How does a small protein grip a surface where oily side chains and charged ones lie side by side? Covering the first kind frees them from water, but covering the second costs energy unless they find new polar partners. That is the problem posed by a patch of helices and loops on the catalytic domain of a dual specificity phosphatase from Ferrimonas, approached here with a 75-residue helical minibinder. All the structures and binding outcomes below are computed, and none comes from an experiment.

The target: MTHSDTLTPWWIIPGRLAGMRKPQTHELDTLAKSRFQAVVSLLENEDNHQLYHNWQLPYLWLPTEDGQTVSPQQLQQLEQFIDRFDGAVAIHCNDGRKRTVSAIAAYLIRKEHDFEQALKLASKGQPPIELDEPQLLSLLQIAKVVQ

The starting binder: QRFDNAQEAIDELERITAGEGNPAIRALLQIFVDQMKRDVATGAFPAEGDPEELRVYVQNFRNLQRAYQRLAAMQ

Predicted complex (target, then binder):
């Protein structure tokens, strides 16, 4: 929660895909006013599920262990979920950093960005984001980079 | 470890790359080094930089090196 001022999603694909930290209850109004049509939670717990339900905000739950990234099966679910909406989808974990950045990078790799460009685009958030070795290894495997 | 400007971080990336024994991994790491050099030269990355941003960049590079090594070892 190092960035708890105003909830400010950062755009990866303008109008379509943004990362953010976990929104607080009073911040759901901000998401609605910003025209986000859906949310993806990477939390291992069910935080905010009832909140999203009460706001009639479609959501996808892809529980991801801290320090890891989405599985290939979860990545397929993510791709399909985003495709269901013409507007913006926001992805979050707790602070919107490691897991969120790695999931976005995985998504971008599948959309034919190269590994280096996908990392660059996914990491544009503030402040700078450190990714753990297991996350980077998973991303390399998605990119099918060997040696 | 503290870097006072982007060039110090670049120098550290080059030292890490030169110390990598696997030539295929060195080549992959060099792509990132060259990209940072270009970003600094064009102003896409500030030459003075922020020490925390630079620390994170270099740590990500070390983590990436380890990920490449791990991937190679799995073959």
């Amino acid at each position: 929660m190092t960035h708890s001022d105003t909830l400010t999603p950062w755009w990866i694909i303008p109008g379509r895909l943004a990362g953010m930290r976990k929104p607080q209850t009073h911040e759901l109004d901000t998401l609605a006013k910003s025209r986000f049509q859906a949310v993806v939670s990477l939390l291992e717990n069910e935080d905010n599920h009832q909140l999203y339900h009460n706001w009639q905000l479609p959501y996808l739950w892809l529980p991801t262990e801290d320090g890891q990234t989405v599985s290939p099966q979860q990545l397929q679910q993510l791709e399909q979920f985003i495709d269901r909406f013409d507007g913006a989808v926001a992805i979050h974990c707790n602070d919107g950093r490691k897991r969120t950045v790695s999931a976005i990078a995985a998504y971008l790799i599948r959309k034919e960005h190269d590994f280096e460009q996908a990392l660059k685009l996914a990491s544009k958030g503030q402040p700078p984001i450190e990714l753990d070795e297991p996350q980077l290894l998973s991303l390399l495997q998605i990119a099918k980079v060997v040696q | 470890q503290r870097f006072d400007n982007a060039q110090e971080a670049i120098d550290e990336l080059e030292r890490i790359t030169a110390g990598e024994g696997n030539p295929a991994i060195r080549a992959l790491l060099q792509i990132f080094v060259d990209q940072m050099k270009r970003d600094v030269a064009t102003g896409a990355f500030p030459a003075e930089g922020d020490p925390e941003e630079l620390r994170v960049y270099v740590q990500n590079f070390r983590n990436l090196q380890r990920a490449y090594q791990r991937l190679a070892a799995m073959q």

Each mutant is made from the current lead, meaning the best design so far, and is compared with it. Swaps always refer to the binder.

What does L71E, late in the binder's third helix, do to the starting design?

Result: Predicted binding is weaker. Leu71 rests against the target's Leu137. Glutamate keeps that contact and adds a salt bridge to the target's Lys144, but the new ion pair apparently does not repay the cost of putting a charge beside a nonpolar surface.

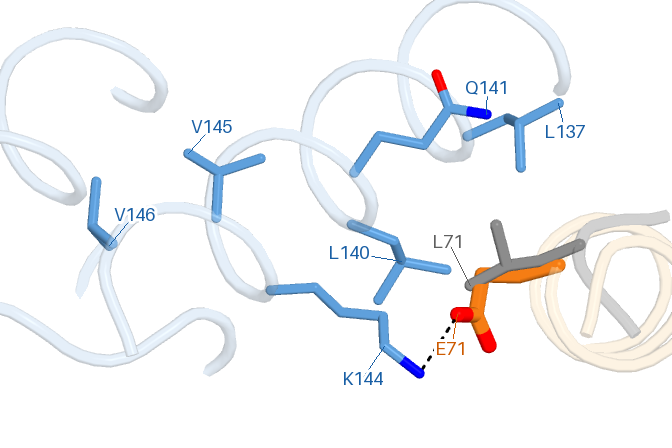
L71E near the target's Leu137, Leu140 and Lys144, with the old side chain in gray, the new one in orange and target residues in blue. The close-ups each come from a single predicted structure, whose polar contacts are dashed; the text follows the consensus of the predictions, so the two can differ.

How about R55S, toward the other end of that helix?

Result: The mutant scores below the current lead. Arg55 forms a salt bridge with the target's Glu130, which a short, neutral serine cannot do. Losing that pair may be the cause, though the mutant cannot be placed reliably on the target.

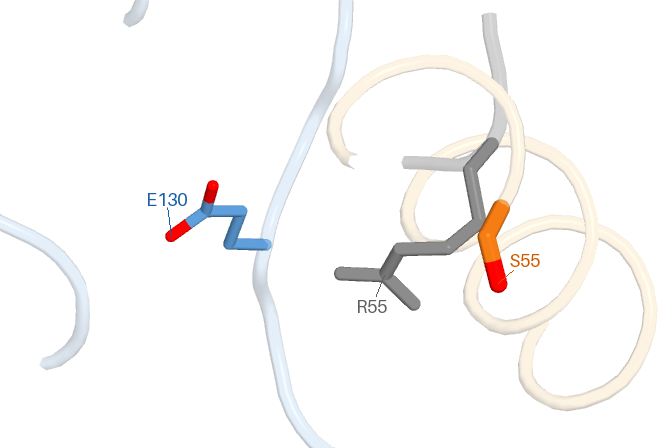
R55S beside the target's Glu130.

What happens with a positive charge at position 71, as in L71K?

Result: Predicted binding is much weaker. Leucine's contact with the target's Leu137 gives way to a complex too uncertain to interpret. Both charges fare worse than leucine, suggesting a preference for a nonpolar side chain, and lysine may also be repelled by the target's Lys144.

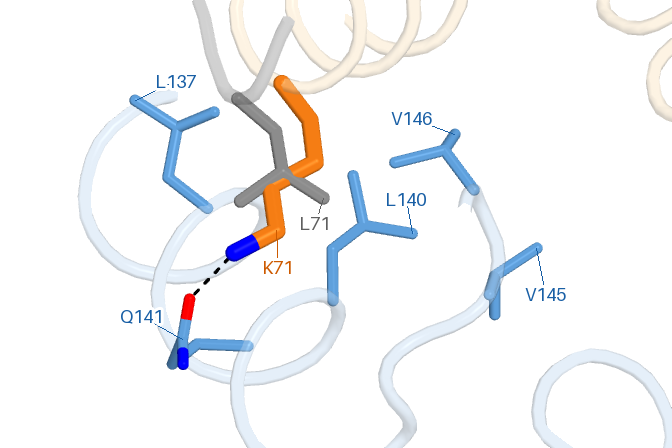
L71K among the target's Leu137, Leu140 and Gln141.

What comes of F32W/Y68A, which enlarges a ring on the second helix and removes one from the third?

Result: The predicted effect is positive, and this mutant becomes the current lead. Trp32 keeps phenylalanine's contacts with the target's Phe115 and Glu116 and also reaches Leu119. Tyr68 lies against the target's Leu140, whereas alanine only grazes Leu140 and Val146, and the binder's Leu71 now settles onto the target's Leu140 and Gln141. This comparison alone cannot say which swap helps.

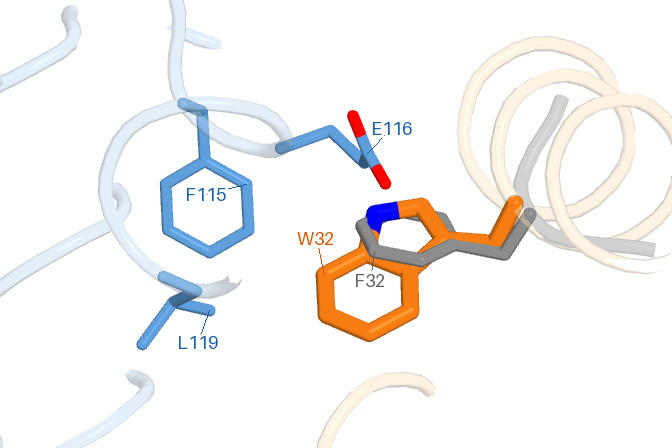
F32W with the target's Phe115, Glu116 and Leu119.

How does N63D, an amide turned acid in the middle of the third helix, fare?

Result: It is predicted to bind far worse. Asn63 hydrogen bonds to the backbone of the target's Leu131. Aspartate has nearly the same shape, but its charged side chain cannot donate a hydrogen bond. That is a plausible cause, although there is no dependable model of the mutant complex.

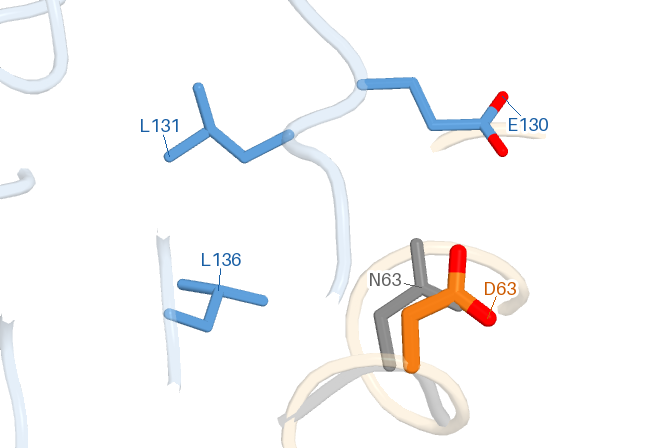
N63D laid onto the current lead's pose, with the target's Glu130, Leu131 and Leu136.

What about R55E/Q59D, a turn apart on the third helix?

Result: Predicted binding is sharply reduced. In the current lead, Arg55 pairs with the target's Glu130 and Gln59 leans on the same residue. Glu55 finds no lasting partner, while Asp59 puts its negative charge close to Glu130. Attraction has probably become repulsion, with each swap's share unknown.

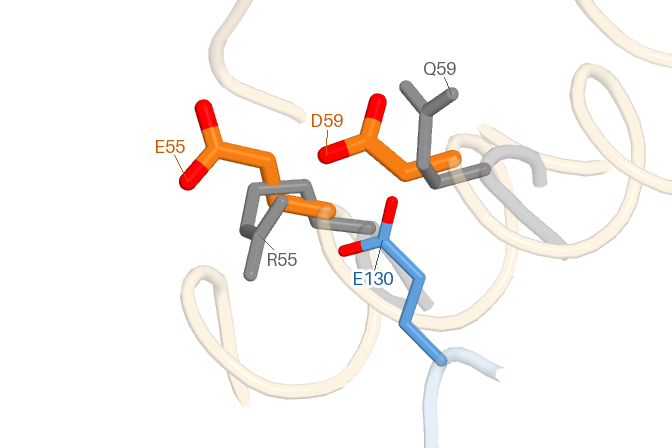
R55E/Q59D around the target's Glu130.

What does a larger side chain do at position 67 of the third helix, in A67W?

Result: The mutant scores far below the current lead. Ala67 nestles against the target's Leu136 and Leu137, and with tryptophan no convincing bound arrangement emerges. The helix likely sits so close here that there is room for a methyl group but not a double ring.

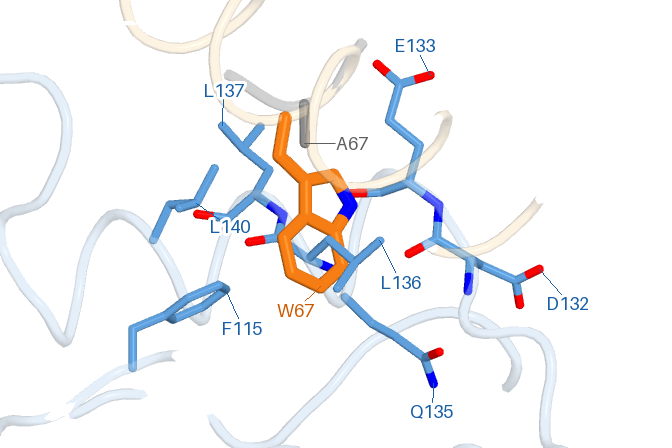
A67W laid onto the current lead's pose, near the target's Glu133, Leu136, Leu137 and Leu140.

How does the design respond to I25M/E53D, on the second and third helices respectively?

Result: The predicted effect is negative. Ile25 brushes the target's Val146 and Glu53 lies on its Pro128, but neither replacement holds a consistent contact. The second helix also rearranges its contacts: Leu28 trades the target's Val145 for Phe115 and Leu140, Ile31 meets the target's Glu116, and Trp32 leaves the target's Phe115 and Glu116. Either swap could be responsible.

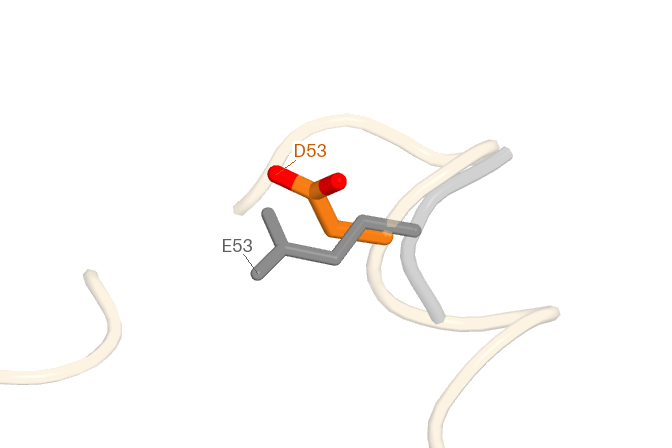
E53D with the earlier binder laid onto the new pose and no target residue near enough to draw.

And L28Y/L64M, again one swap on each of those helices?

Result: It is predicted to bind much worse. Leu28 touches the target's Val145, and tyrosine extends that reach to Phe115, Leu140 and Val146. Met64 meets the target's Phe115 and Leu140, just as Leu64 does. These contacts do not explain the drop, but they do show that touching more of the target is no guarantee of a better prediction.

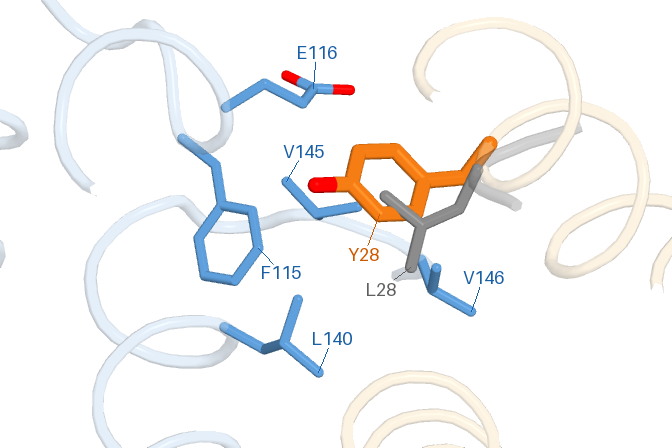
L28Y with the target's Phe115, Leu140, Val145 and Val146.

What follows from R70F, late in the third helix?

Result: The predicted effect is strongly negative. Arg70 suits a mixed surface, forming a salt bridge with the target's Glu133 while lying against its Leu137. Phenylalanine could supply only the packing, which may be why the mutant has no well-defined position on the target.

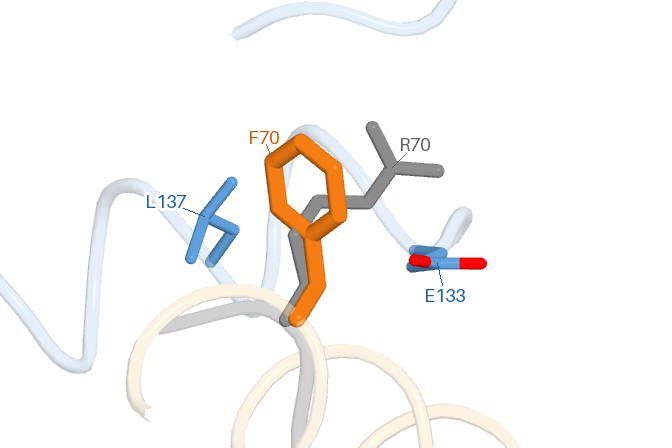
R70F laid onto the current lead's pose, beside the target's Glu133 and Leu137.

What if W32F returns position 32 to its starting residue?

Result: Predicted binding is improved, making this the current lead. Phe32 keeps the target's Phe115, Glu116 and Leu119 and adds Ile129, while the binder's Ile25, Leu28 and Ile31 also gain contacts. On the third helix, Glu53 leaves the target's Pro128, and Arg55 and Gln59 leave its Glu130, so the Arg55 salt bridge appears dispensable here.

The design now differs from the start only by Y68A, which isolates that swap as favorable. Removing the tyrosine ring may let its neighbors fit more closely.

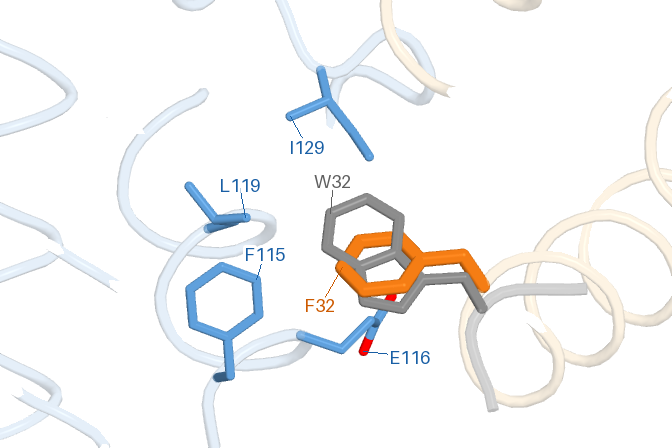
W32F with the target's Phe115, Glu116, Leu119 and Ile129.

Where does L71P, on the third helix, land?

Result: It scores far below the current lead. Leu71 by now covers the target's Leu140 and Gln141, and the proline mutant yields no trustworthy complex. Proline lacks both leucine's reach and the backbone NH that a helix uses for hydrogen bonding, so packing and helix shape may suffer together.

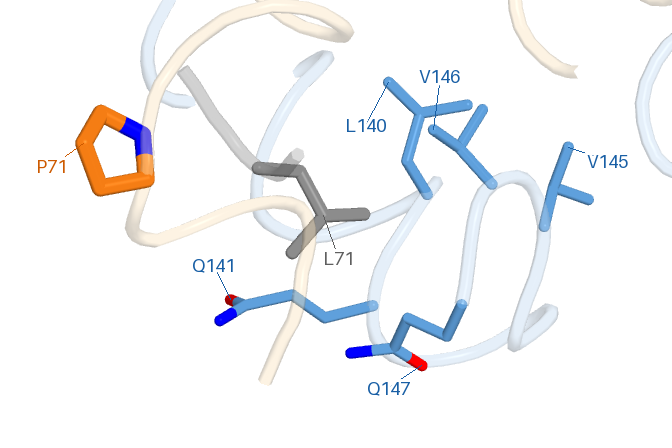
L71P laid onto the current lead's pose, near the target's Leu140, Gln141 and Val146.

What is the effect of Q35S, which shortens a polar side chain on the second helix?

Result: Predicted binding is stronger, and the swap is carried forward. Gln35 simply rests on the target's Glu116. Serine stays in contact and hydrogen bonds to both Glu116 and the target's Lys120. A hydroxyl can donate and accept at once, which probably suits this acid and base. Farther off, the binder's Glu53, Val56 and Gln59 pick up the target's Pro128, Ile129 and Glu130, respectively.

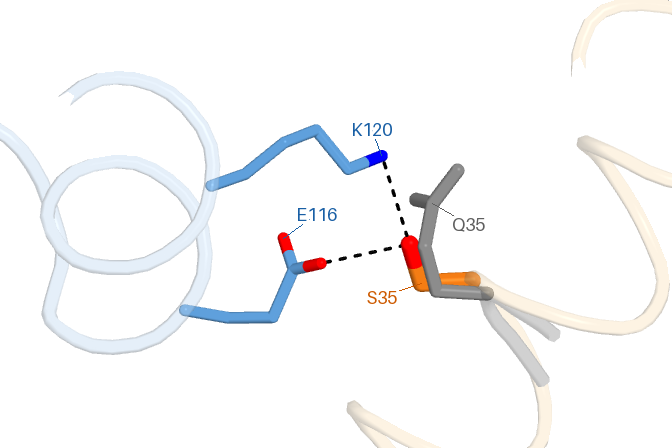
Q35S beside the target's Glu116 and Lys120.

How does F45Y, in a binder loop, compare?

Result: Predicted binding is reduced. Neither residue keeps in touch with the target, so any effect is presumably indirect. In the model, Phe32 slips off the target's Phe115 and Glu116 and Ser35 loses its hydrogen bond to Glu116, although Leu28 gains the target's Leu140.

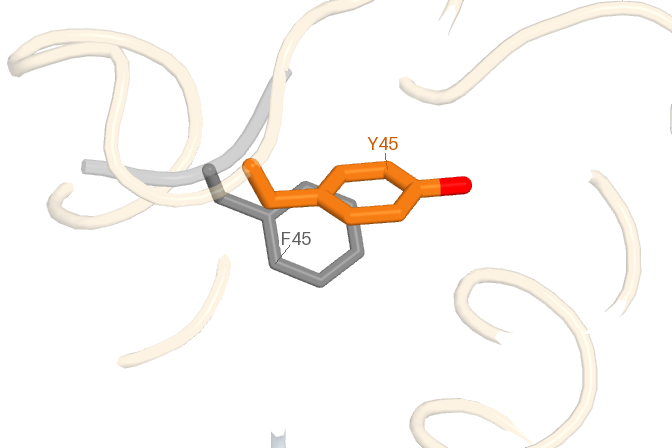
F45Y with the earlier binder laid onto the new pose and no target residue within drawing range.

What does L64F/R66T do in the middle of the third helix?

Result: The mutant is predicted to bind far worse. Phe64 retains leucine's partners, the target's Phe115 and Leu140. Thr66 still touches the target's Glu133 but lacks arginine's salt bridge to it. The binder's Ile25 and Leu28 lose packing, and Asn63 loses a hydrogen bond to the target's Glu130. The bulkier ring may disturb the fit, but the two swaps are not separated here.

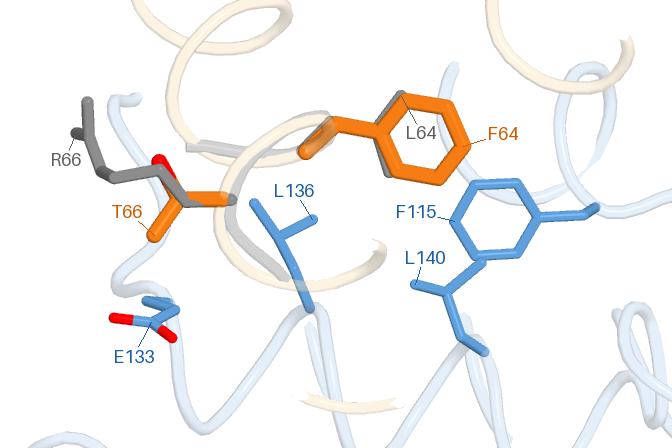
L64F/R66T with the target's Phe115, Glu133, Leu136 and Leu140.

What about Q59M/A67G, on the same helix?

Result: Predicted binding is greatly reduced. Met59 gives up glutamine's contact with the target's Glu130. Where alanine fits against the target's Leu136 and Leu137, glycine only skims Glu133, Leu137 and Leu140. The binder's Val56, Asn63 and Arg70 lose contacts too, though Asn60 gains the target's Ile129. Glycine may leave a gap and loosen the helix, but methionine could share the blame.

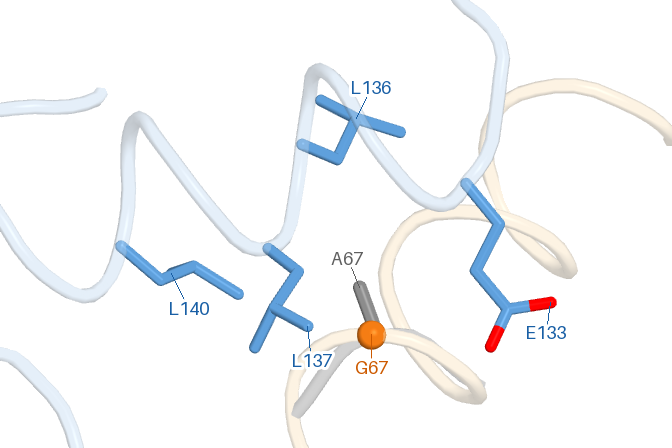
A67G among the target's Glu133, Leu136, Leu137 and Leu140.

How does Y57I, early in the third helix, turn out?

Result: It is predicted to bind better and becomes the current lead. Tyr57 has no regular partner on the target, whereas isoleucine sits against the target's Pro128. A branched hydrocarbon is a reasonable match for the proline ring, and the gain comes even though the binder's Asn60 loses its hydrogen bond to the backbone of the target's Ile129.

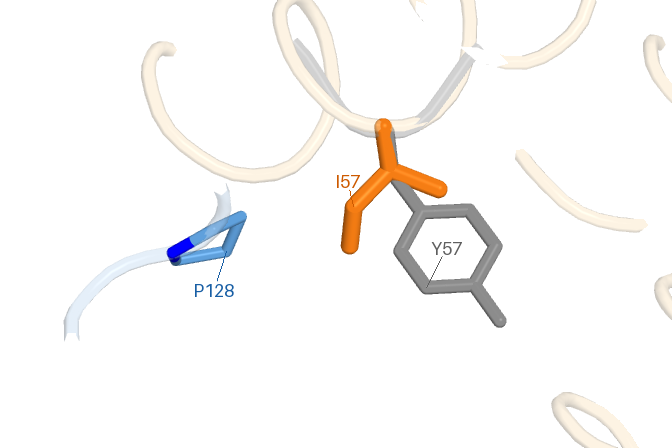
Y57I next to the target's Pro128.

What happens when R66N replaces a charge on the third helix with an amide?

Result: Predicted binding is essentially unchanged, and the current lead keeps Arg66. Asparagine still lies against the target's Glu133 and offers a hydrogen bond in place of the salt bridge, while the binder's Asn63 also comes to touch Glu133. The exchange seems about even.

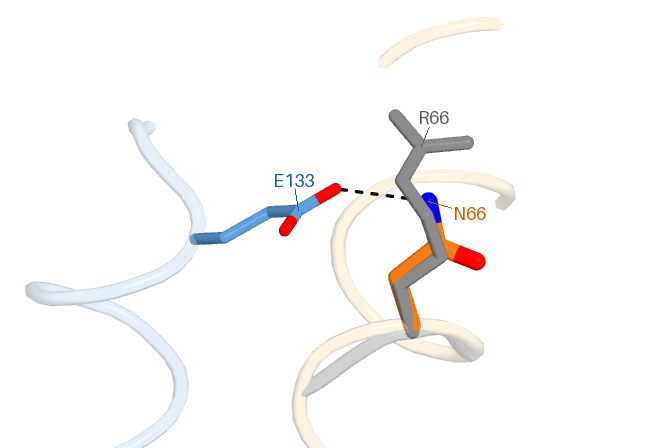
R66N beside the target's Glu133.

The best design of the series is Q35S/Y57I/Y68A. It is predicted to bind far better than the start, and its interface is modelled with confidence.

Its sequence: QRFDNAQEAIDELERITAGEGNPAIRALLQIFVDSMKRDVATGAFPAEGDPEELRVIVQNFRNLQRAAQRLAAMQ

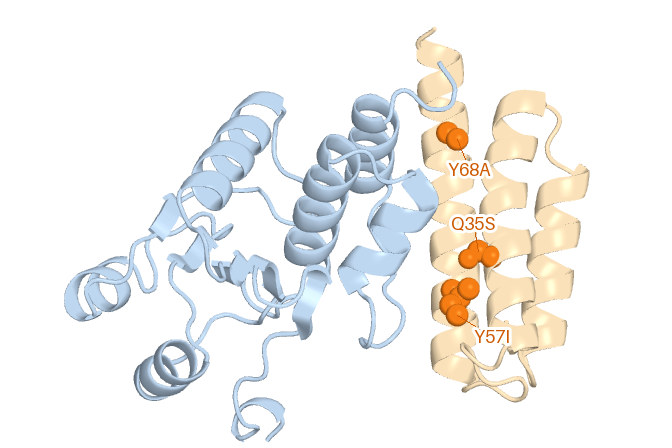
The whole final complex, with the target in pale blue, the binder in pale orange and the side chains of Q35S/Y57I/Y68A as orange spheres.

So what does this target want from a binder? The predictions favor two helices that lay closely fitted nonpolar side chains over the target's Phe115, Leu119, Leu136, Leu137 and Leu140. The binder's Leu28, Phe32, Leu64, Ala67 and Leu71 carry this core, with Val56 and Ile57 covering the target's Pro128. Modest size is often preferred: phenylalanine over tryptophan at 32, alanine over tryptophan at 67, and alanine over tyrosine at 68.

Around that core, they favor matched polar partners. The binder's Asn60 and Asn63 offer amides to the backbone of the target's Leu131. The small hydroxyl of Ser35 serves the target's Glu116 and Lys120, Asp39 pairs with that same lysine, and Arg70 spans the target's Glu133 and Leu137. Binder position 66 accepts arginine or asparagine, while 55 does better with arginine than serine.

The predictions argue against a charge or proline at binder position 71, an acid at 63, phenylalanine at 70, tyrosine at 45, and acids facing the target's Glu130. Tyrosine at 28, methionine or phenylalanine at 64 and glycine at 67 also deserve caution, although each appears only alongside another swap.